The target was a 3D domain-containing protein from Bacillales: NVSKEVTVTATAYSKEEPGMGHMTASGIDLNDNPRVIAVDPSVIPLGSRVYVEGYGEAIAADTGGAIKGNKIDVHLNSAQECYNWGVKQVKVQILD

The starting binder was an antibody Fv: VH: QVQLVQSGAEVKKPGASVKVSCKAFGYTSTRYVIHWVRQAPGQGLEWVGWIDPYDGDTNYAQKFQGRVTMTRDTSISTAYMELSRLRSDDTAVYYCARSRPHPDALDIWGQGTMVTVSS VL: DIQMTQSPSSVSASVGDRVTIACRASESVLNVLNWYQQRPGKAPQLLIYAASNLHSGVPSRFSGSGSGTDFTLTINSLQPEDFATYYCQQGFGYPDTFGGGTKLEIK

Backbone model:
């Protein structure tokens, strides 16, 4: 079930990038589950299952920095994929 | 080489404004957020705010609301911080620093810009 | 605002010593906690991000630990270049806030 839909600006990050760790703020290991997004918890609660336009199903498992309001950061497995993603507006559906 | 290069030192009188620039080299500037952090002489670090060069979105510490304006010119990969109605306690070194949108680790810092406010 | 309290405010130590610096947040910041080193007259430099991850190029004698409200920076076998001021910083809640700093001085 979709409990809420928001439109957000989405950037991308990867555990492969220099200076990136593999543990999310909520304790998910990106080596085990790479399908996570960083969110503003006041908009999309940590732990939420989501469906992100152009990305697919994910867990809201990360936070911090400039990811506030209607912004997210999607995890991709390589720096090249992050570059190809760029920055875009996408719909996010929060699933029950 | 990835670096941030700031404009030179400024001496201002109380009530004036100052605008500090921060030019990015060696990386795609719209993929990183620029933070501004200041340090008064002999004191610690104080966060002023950030600007996202992609869309110009900003977030300012409440202490600076109404006095600070952050802008950017993506065509020259440069971010700006303008602080108005200066007071003597605004005397500080002002740093720009970048982070990814997440995590917000400030991995590259500019060299700092000394702003001195004296009557 | 989330207040970051560092302790001690200063520490005097010798080359080769082990030093531990604490950082306490007034409310949970999960693991969104970074550490910086600032040598006199220089800009700060990132040491540790996300509580425990070493930034590229940082020597392995530095380590970070903790989560939630209590965090620790440890420096094993101090070197002459480690005498500096260290700051923690949280990015979980806005505004971003820094600890007051810990000055590490040569004994």
């Amino acid at each position: 079930n979709v409990s809420k839909e928001v439109t957000v600006t989405a950037t991308a990050y990867s555990k492969e990038e220099p200076g990136m760790g593999h543990m999310t703020a909520s304790g998910i290991d990106l080596n085990d589950n790479p399908r996570v997004i960083a969110v503003d918890p006041s908009v999309i609660p940590l732990g939420s299952r989501v469906y992100v336009e152009g990305y697919g199903e994910a867990i809201a498992a990360d936070t911090g920095g400039a990811i506030k309001g209607n912004k997210i950061d999607v995890h991709l497995n390589s720096a090249q994929e992050c570059y190809n993603w760029g920055v875009k507006q996408v719909k996010v559906q929060i699933l029950d | 080489q990835v670096q941030l290069v700031q404009s030179g030192a400024e001496v201002k009188k109380p009530g004036a404004s100052v605008k500090v620039s921060c030019k990015a080299f060696g990386y795609t500037s719209t993929r990183y957020v620029i933070h501004w952090v200041r340090q008064a002489p002999g004191q610690g670090l104080e966060w002023v705010g950030w600007i996202d060069p992609y869309d110009g979105d900003t977030n300012y510490a409440q202490k600076f609301q109404g006095r600070v304006t952050m802008t950017r010119d993506t065509s020259i990969s440069t971010a700006y911080m303008e602080l108005s109605r200066l007071r003597s306690d605004d005397t500080a070194v002002y740093y720009c620093a970048r982070s990814r949108p997440h995590p917000d680790a400030l991995d590259i810092w500019g060299q700092g810009t000394m702003v001195t406010v004296s009557s | 605002d989330i207040q970051m309290t560092q302790s001690p405010s200063s520490v005097s130590a010798s080359v080769g010593d082990r030093v531990t610096i604490a950082c306490r947040a007034s409310e949970s910041v999960l693991n969104v906690l970074n550490w910086y080193q600032q040598r006199p007259g220089k800009a700060p430099q990132l040491l540790i991000y996300a509580a425990s991850n070493l930034h590229s190029g940082v020597p392995s004698r530095f380590s970070g630990s903790g989560s939630g409200t209590d965090f620790t920076l440890t420096i094993n076998s101090l070197q002459p270049e480690d005498f500096a001021t260290y700051y923690c910083q949280q990015g979980f809640g806005y505004p971003d806030t820094f600890g007051g700093g810990t000055k590490l001085e040569i004994k």

Residues are numbered sequentially along each chain, not by an antibody scheme. All structures and binding effects were computed rather than measured.

The site consisted largely of two target loops, Glu17 to Ala25 and Asp62 to Lys68, beside strands bearing Thr11, Tyr13, Lys71 and Asp73. Both loops contain glycines, which leave the backbone accessible for hydrogen bonding. In the starting complex, heavy-chain CDR-H3 reached both loops and the strands, while CDR-H1 and CDR-H2 formed salt bridges with target Glu17 and Lys71, respectively. The light chain lay along the loops. Each variant was compared with the parent sequence, meaning the best-ranked design at that point.

## Heavy-chain R100T

Per the model, binding after R100T moved neither up nor down relative to the parent sequence. In CDR-H3, heavy-chain Arg100 had formed a salt bridge with target Glu17, hydrogen-bonded to the Ala12 backbone and rested against Tyr13 and Met20. Threonine only grazed target Gly19. The pose shifted, however, and heavy-chain Arg31 took over the bond to target Ala12, which may have offset the loss.

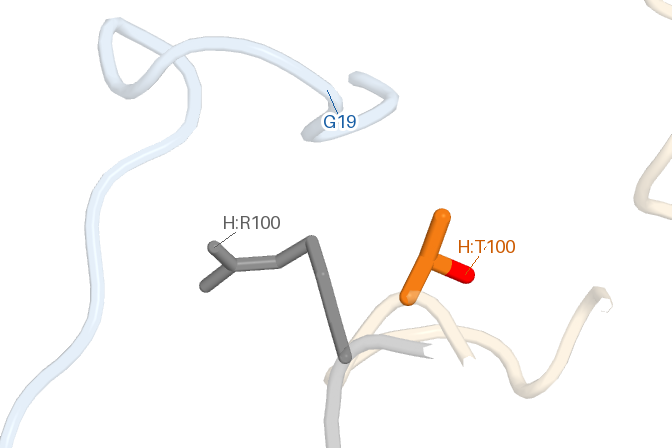
Heavy-chain R100T near target Gly19, with the old binder laid onto the new pose, the old side chain gray, the new one orange and the target blue. Here and below, any dashes link polar atoms that lie close in one sampled model; the description keeps to bonds found in a majority of the models.

## Heavy-chain D104Q

The D104Q variant was expected to bind on par with the parent sequence. Aspartate and glutamine at this CDR-H3 position both lay against target Gly65, suggesting that the negative charge was dispensable.

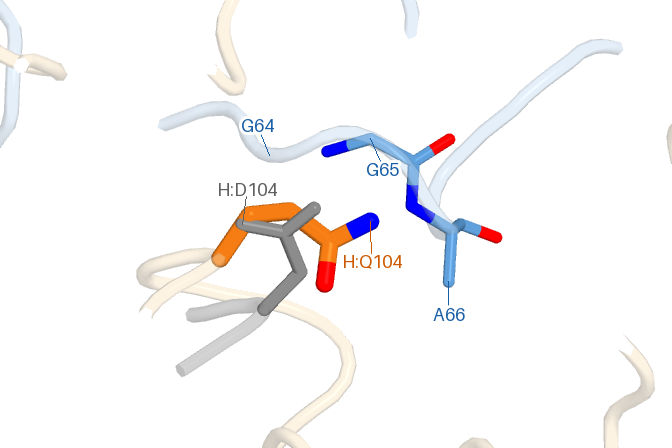
Heavy-chain D104Q beside target Gly64, Gly65 and Ala66.

## Heavy-chain R100I

The model suggested that R100I left affinity about where it was. Isoleucine gave up the arginine's polar bonds and settled against target Gly19 and Met20. In the shifted pose, heavy-chain His102 and Asp104 gained hydrogen bonds to the target backbone at Gly64 and Gly65, so neighbours may again have compensated.

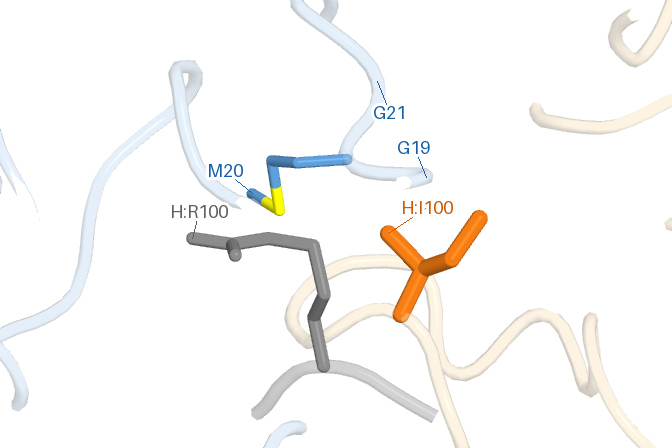
Heavy-chain R100I with target Gly19, Met20 and Gly21, the old binder overlaid on the new pose.

## Heavy-chain D104P

Against the parent sequence, the D104P variant lost on predicted affinity. Proline still touched target Gly65, but the binder shifted and, despite some new contacts, heavy-chain Asp57 lost its salt bridge with target Lys71. Since glutamine was tolerated here, proline's restricted backbone was a likelier cause than the missing charge.

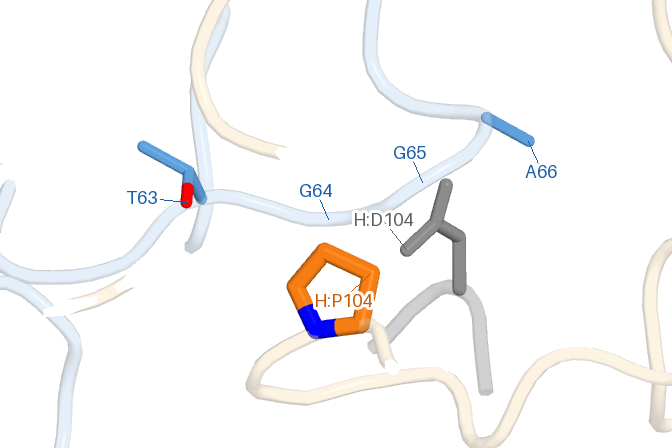
Heavy-chain D104P alongside target Thr63 to Ala66.

## Heavy-chain H102F

Compared with the parent sequence, the binder carrying H102F showed a large loss of predicted affinity. Heavy-chain His102 in CDR-H3 had nestled among target Tyr13, Ala38, Asp62, Thr63, Ile67 and Asp73, hydrogen-bonding to Asp62 and the Thr63 backbone. The variant could not be placed reliably on the target. Phenylalanine is larger and lacks ring nitrogens, so it probably suited this partly acidic pocket poorly.

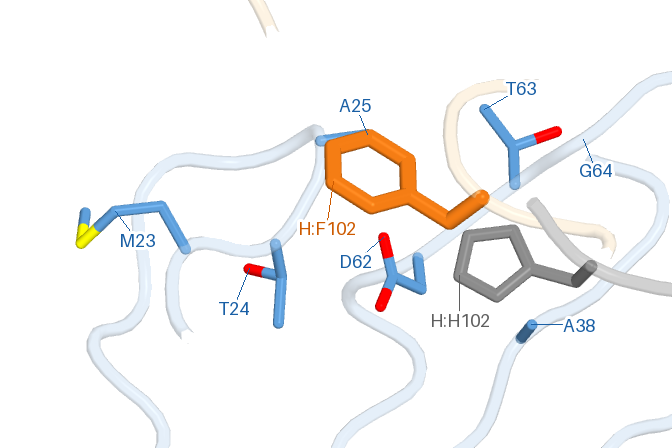
Heavy-chain H102F with target residues including Ala38, Asp62, Thr63 and Gly64.

## Light-chain G91H

Modelled binding stayed roughly level after G91H. Light-chain Gly91 in CDR-L3 had shared a backbone hydrogen bond with target Gly65. Histidine kept it, leaned on target Gly64 and Gly65, and added hydrogen bonds to Gly65 and Lys68. The extra contacts brought no evident advantage.

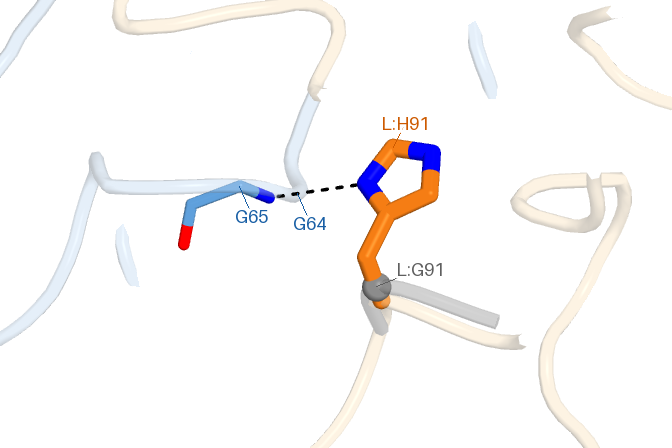
Light-chain G91H next to target Gly64 and Gly65.

## Light-chain G91A

The G91A variant was predicted to bind about as well as the parent sequence. Alanine only brushed target Gly64 and Gly65, and the backbone hydrogen bond disappeared. That bond therefore seemed inessential, and the position accepted both small and bulky neutral residues.

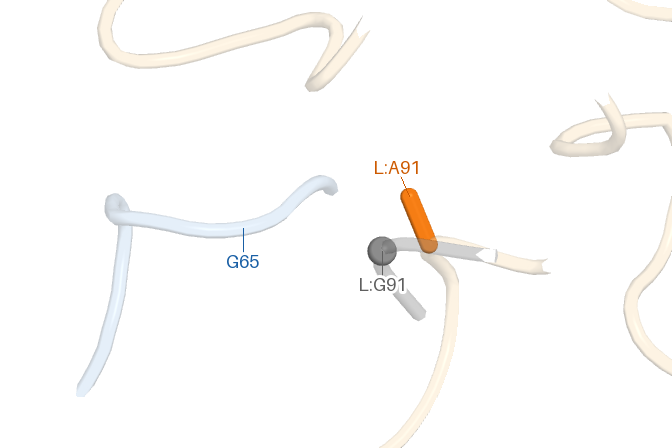
Light-chain G91A beside target Gly65.

## Light-chain L30I

The model indicated that L30I left affinity essentially unchanged. Both isomers at this CDR-L1 position rested on target Ala25, although neighbouring light-chain Asn31 lost its packing there. This hydrophobic contact appeared insensitive to where the side chain branched.

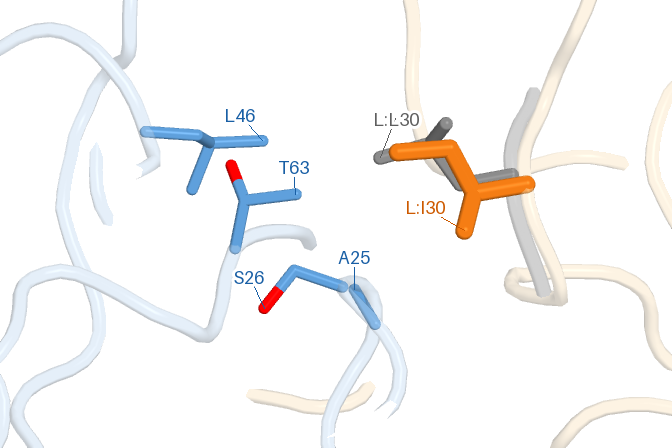
Light-chain L30I with target Ala25, Ser26, Leu46 and Thr63.

## Heavy-chain D55W

The D55W variant tied with the parent sequence on computed affinity. Heavy-chain Asp55 in CDR-H2 had scarcely reached target Lys71, whereas tryptophan lay against target Thr9 and Val87. Losses elsewhere, including the contact of heavy-chain Pro101 with target Thr11, may have cancelled the added packing.

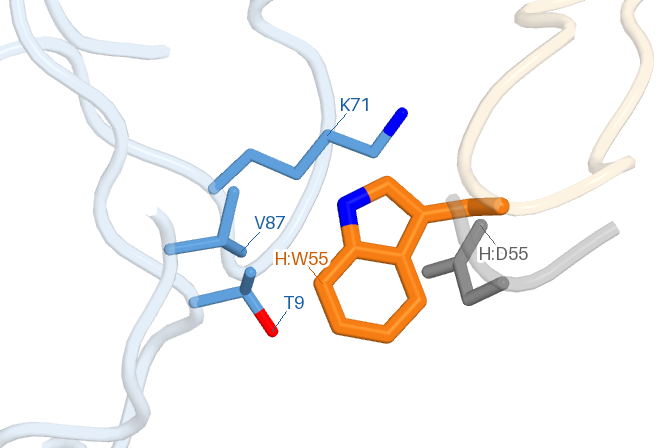
Heavy-chain D55W near target Thr9, Lys71 and Val87.

## Heavy-chain D57M

Relative to the parent sequence, the binder carrying D57M showed no appreciable change in predicted affinity. Methionine at this CDR-H2 position kept the packing against target Lys71 but gave up the salt bridge. Heavy-chain Asp52 still paired with that lysine, perhaps making a second acid redundant.

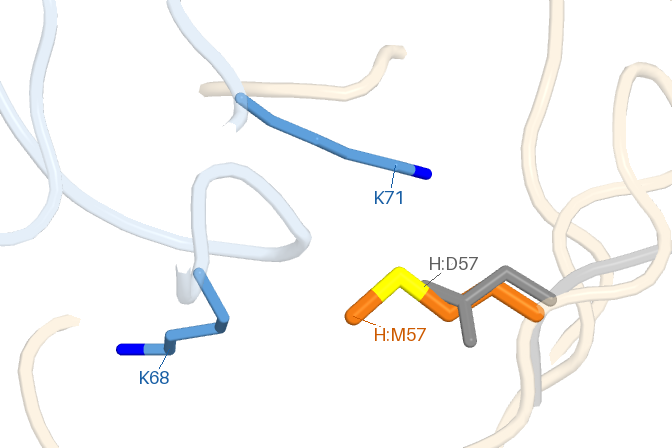
Heavy-chain D57M with target Lys68 and Lys71.

## Heavy-chain D52F

Per the model, binding moved upward after D52F, and this variant became the parent sequence. The CDR-H2 residue traded its salt bridge with target Lys71 for packing against Lys71 and Thr11. An aromatic ring can cover a threonine methyl group and the hydrocarbon stem of a lysine. This plausibly outweighed the loss of the charge pair and of two hydrogen bonds elsewhere, to the target backbone at Ile67 and Cys82.

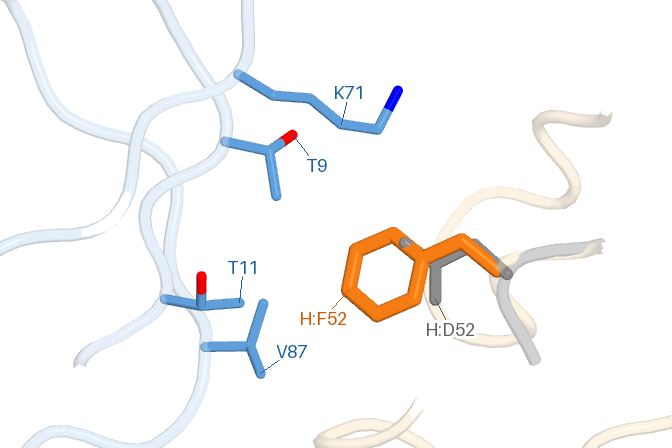
Heavy-chain D52F among target Thr9, Thr11, Lys71 and Val87.

## Heavy-chain D104P on the D52F background

This D104P variant was expected to bind far more weakly than the new parent sequence. Heavy-chain Asp104 had made only glancing contact with target Gly65 and Ala66, yet proline left the complex without a reliable pose. This second setback supported the inference that the position mattered for the shape of CDR-H3.

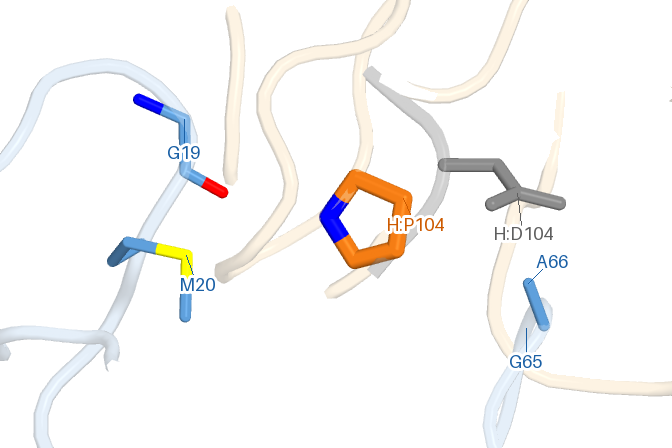
Heavy-chain D104P laid onto the earlier design's pose, with target Gly19, Met20, Gly65 and Ala66.

## Light-chain D96R

The model suggested that D96R left affinity far lower than before. Light-chain Asp96 in CDR-L3 had no persistent target contact, while arginine touched target Gly65 and hydrogen-bonded to its backbone. Other light-chain contacts appeared, although heavy-chain Arg100 lost its bond to target Ala12. These changes did not explain so large a drop; reversing the charge may have disturbed the binder's own loops.

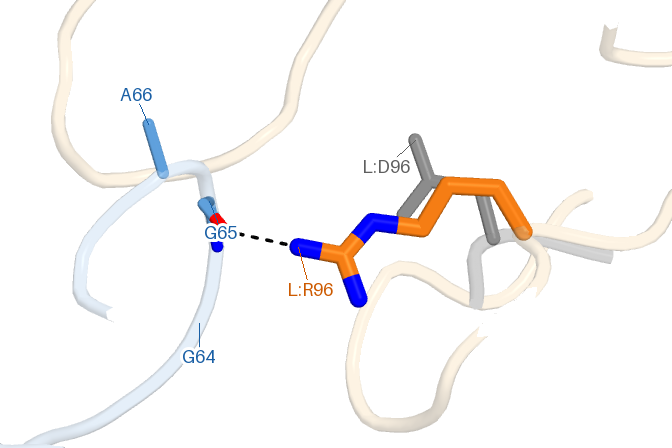
Light-chain D96R near target Gly64, Gly65 and Ala66, the old binder superposed on the new pose.

## Light-chain Y49H

Against the parent sequence, the Y49H variant drew level on predicted affinity. Light-chain Tyr49, a framework residue, had rested on target Gly19 in this background. Histidine instead hydrogen-bonded to that residue's backbone and contacted target Met20, apparently an even exchange between two polar rings.

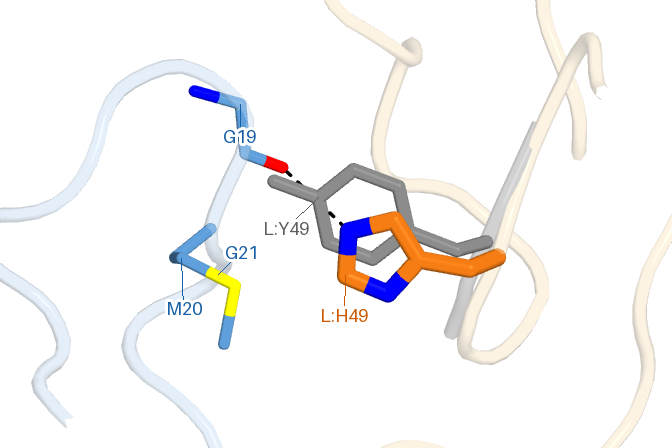
Light-chain Y49H with target Gly19, Met20 and Gly21, the old binder laid onto the new pose.

## Heavy-chain F52D + light-chain Y49V

Compared with the parent sequence, the binder carrying F52D + Y49V showed a gain in predicted affinity and was carried forward. Heavy-chain F52D restored the original aspartate and its salt bridge with target Lys71. Light-chain Val49 fitted against target Gly19 and Met20, where tyrosine had met only Gly19. Elsewhere, hydrogen bonds to the target backbone at Ile67 and Thr24 returned, while heavy-chain His102 lost its bond to target Asp62.

The reversion left Y49V as the only difference from the starting binder, isolating its effect in that comparison. A compact, nonpolar side chain may have let the target loop sit closer than either ring did.

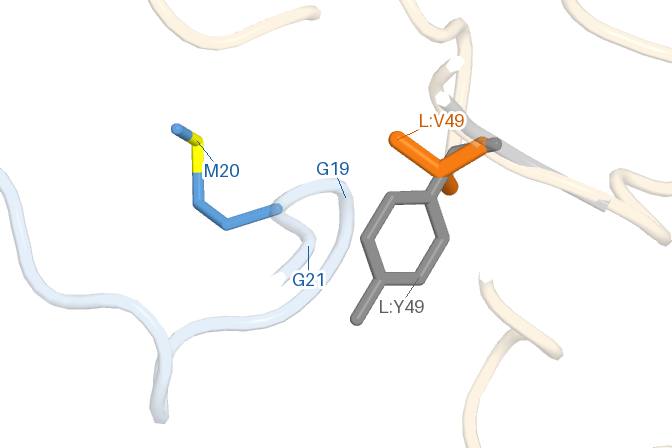
Light-chain Y49V with target Gly19, Met20 and Gly21, the old binder overlaid on the new pose.

## Light-chain V32D + N53S

Modelled binding moved downward after V32D + N53S. Light-chain Asn53 in CDR-L2 had lain against target Gly21 and hydrogen-bonded to both the backbone and side chain of His22; the shorter serine hardly reached either residue. In CDR-L1, valine and aspartate both merely skimmed the target around Thr63. The lost bonds, the unpaired new charge or both could have been responsible.

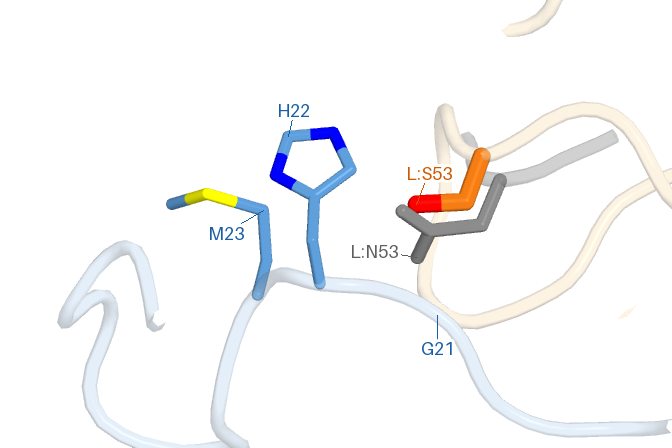
Light-chain N53S beside target Gly21, His22 and Met23.

## Heavy-chain R98G + light-chain G91D

The R98G + G91D variant was expected to bind more weakly than the parent sequence. Heavy-chain Arg98, at the base of CDR-H3, had only grazed target Pro18, and glycine made no lasting contact. Light-chain Asp91 kept the backbone bond to target Gly65 and added packing there. The contacts offered little explanation. A loosened CDR-H3 or a charge pressed against the target loop was plausible, but the mutations were not tested separately.

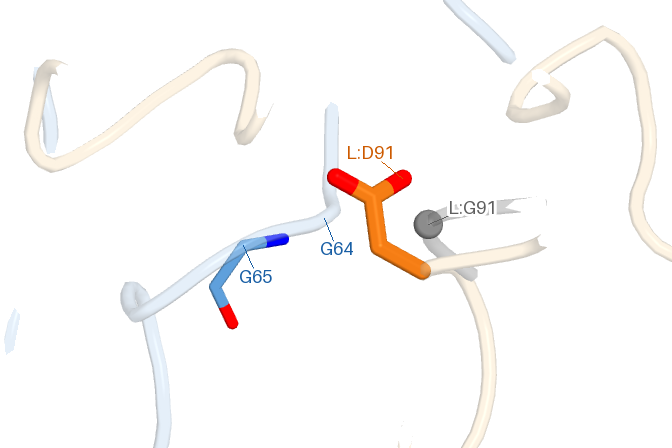
Light-chain G91D next to target Gly64 and Gly65.

## Heavy-chain R31F + Y54R

The model indicated that R31F + Y54R left affinity much lower than before. In CDR-H1, heavy-chain Phe31 contacted target Tyr83, Gly86 and Val87 but forfeited the arginine's salt bridge to Glu17 and hydrogen bond to Ala12. In CDR-H2, heavy-chain Arg54 kept the tyrosine's contact with target Val87 and hydrogen-bonded to Thr11, but brought a positive charge close to Lys71. Heavy-chain Arg100 also lost a salt bridge with target Asp73. Poorer charge matching was a likely cause, though neither mutation could be singled out.

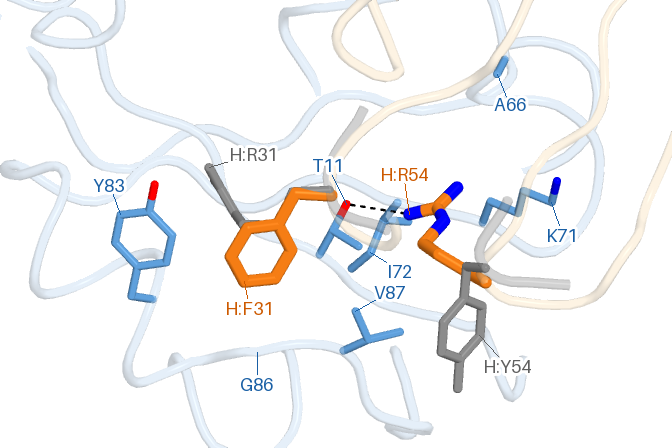
Heavy-chain R31F + Y54R with target residues including Thr11, Lys71, Tyr83 and Val87.

## The resulting design and its site

The best design overall was the F52D + Y49V variant: VH: QVQLVQSGAEVKKPGASVKVSCKAFGYTSTRYVIHWVRQAPGQGLEWVGWIDPYDGDTNYAQKFQGRVTMTRDTSISTAYMELSRLRSDDTAVYYCARSRPHPDALDIWGQGTMVTVSS VL: DIQMTQSPSSVSASVGDRVTIACRASESVLNVLNWYQQRPGKAPQLLIVAASNLHSGVPSRFSGSGSGTDFTLTINSLQPEDFATYYCQQGFGYPDTFGGGTKLEIK

It differed from the starting binder only by light-chain Y49V, yet ranked far above it in predicted binding. Its interface was modelled with moderate confidence.

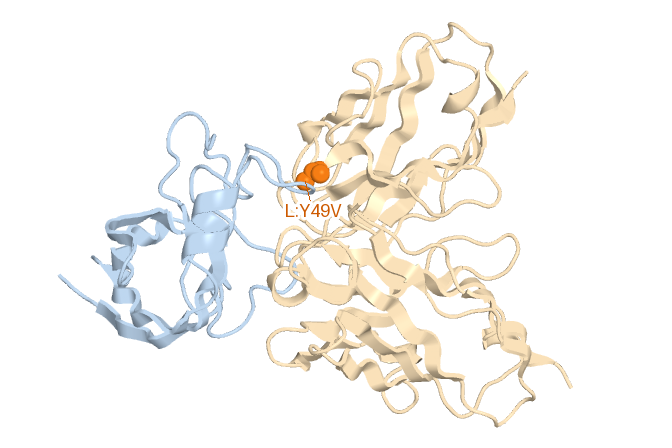
The whole final complex, with the target pale blue, the binder pale orange and the side chain that differs from the start as orange spheres.

The predictions favoured an interface centred on CDR-H3. Heavy-chain His102 supplied a hydrogen-bonding ring to the pocket around target Tyr13, Asp62 and Asp73, while heavy-chain Pro101 paired with the target backbone at Ala66 and Ile67. On the other loop, the model preferred a compact hydrophobic residue, valine, at light-chain position 49 against target Gly19 and Met20. Less certainly, it favoured keeping light-chain Asn53 to bond with target His22 and heavy-chain Arg31 to pair with target Glu17.

Near target Lys71, acidic or hydrophobic side chains were both acceptable. Phenylalanine at heavy-chain position 52 improved predicted binding alone but was never combined with light-chain Val49. Heavy-chain positions 55, 57 and 100 and light-chain positions 30 and 91 tolerated the single mutations tried, without benefit even when contacts were added.

The predictions argued against phenylalanine at heavy-chain position 102, proline at heavy-chain position 104 and arginine at light-chain position 96. On the weaker evidence of paired mutations, they also discouraged a positive charge beside target Lys71, glycine at heavy-chain position 98, and new light-chain acids facing target Thr63 to Gly65.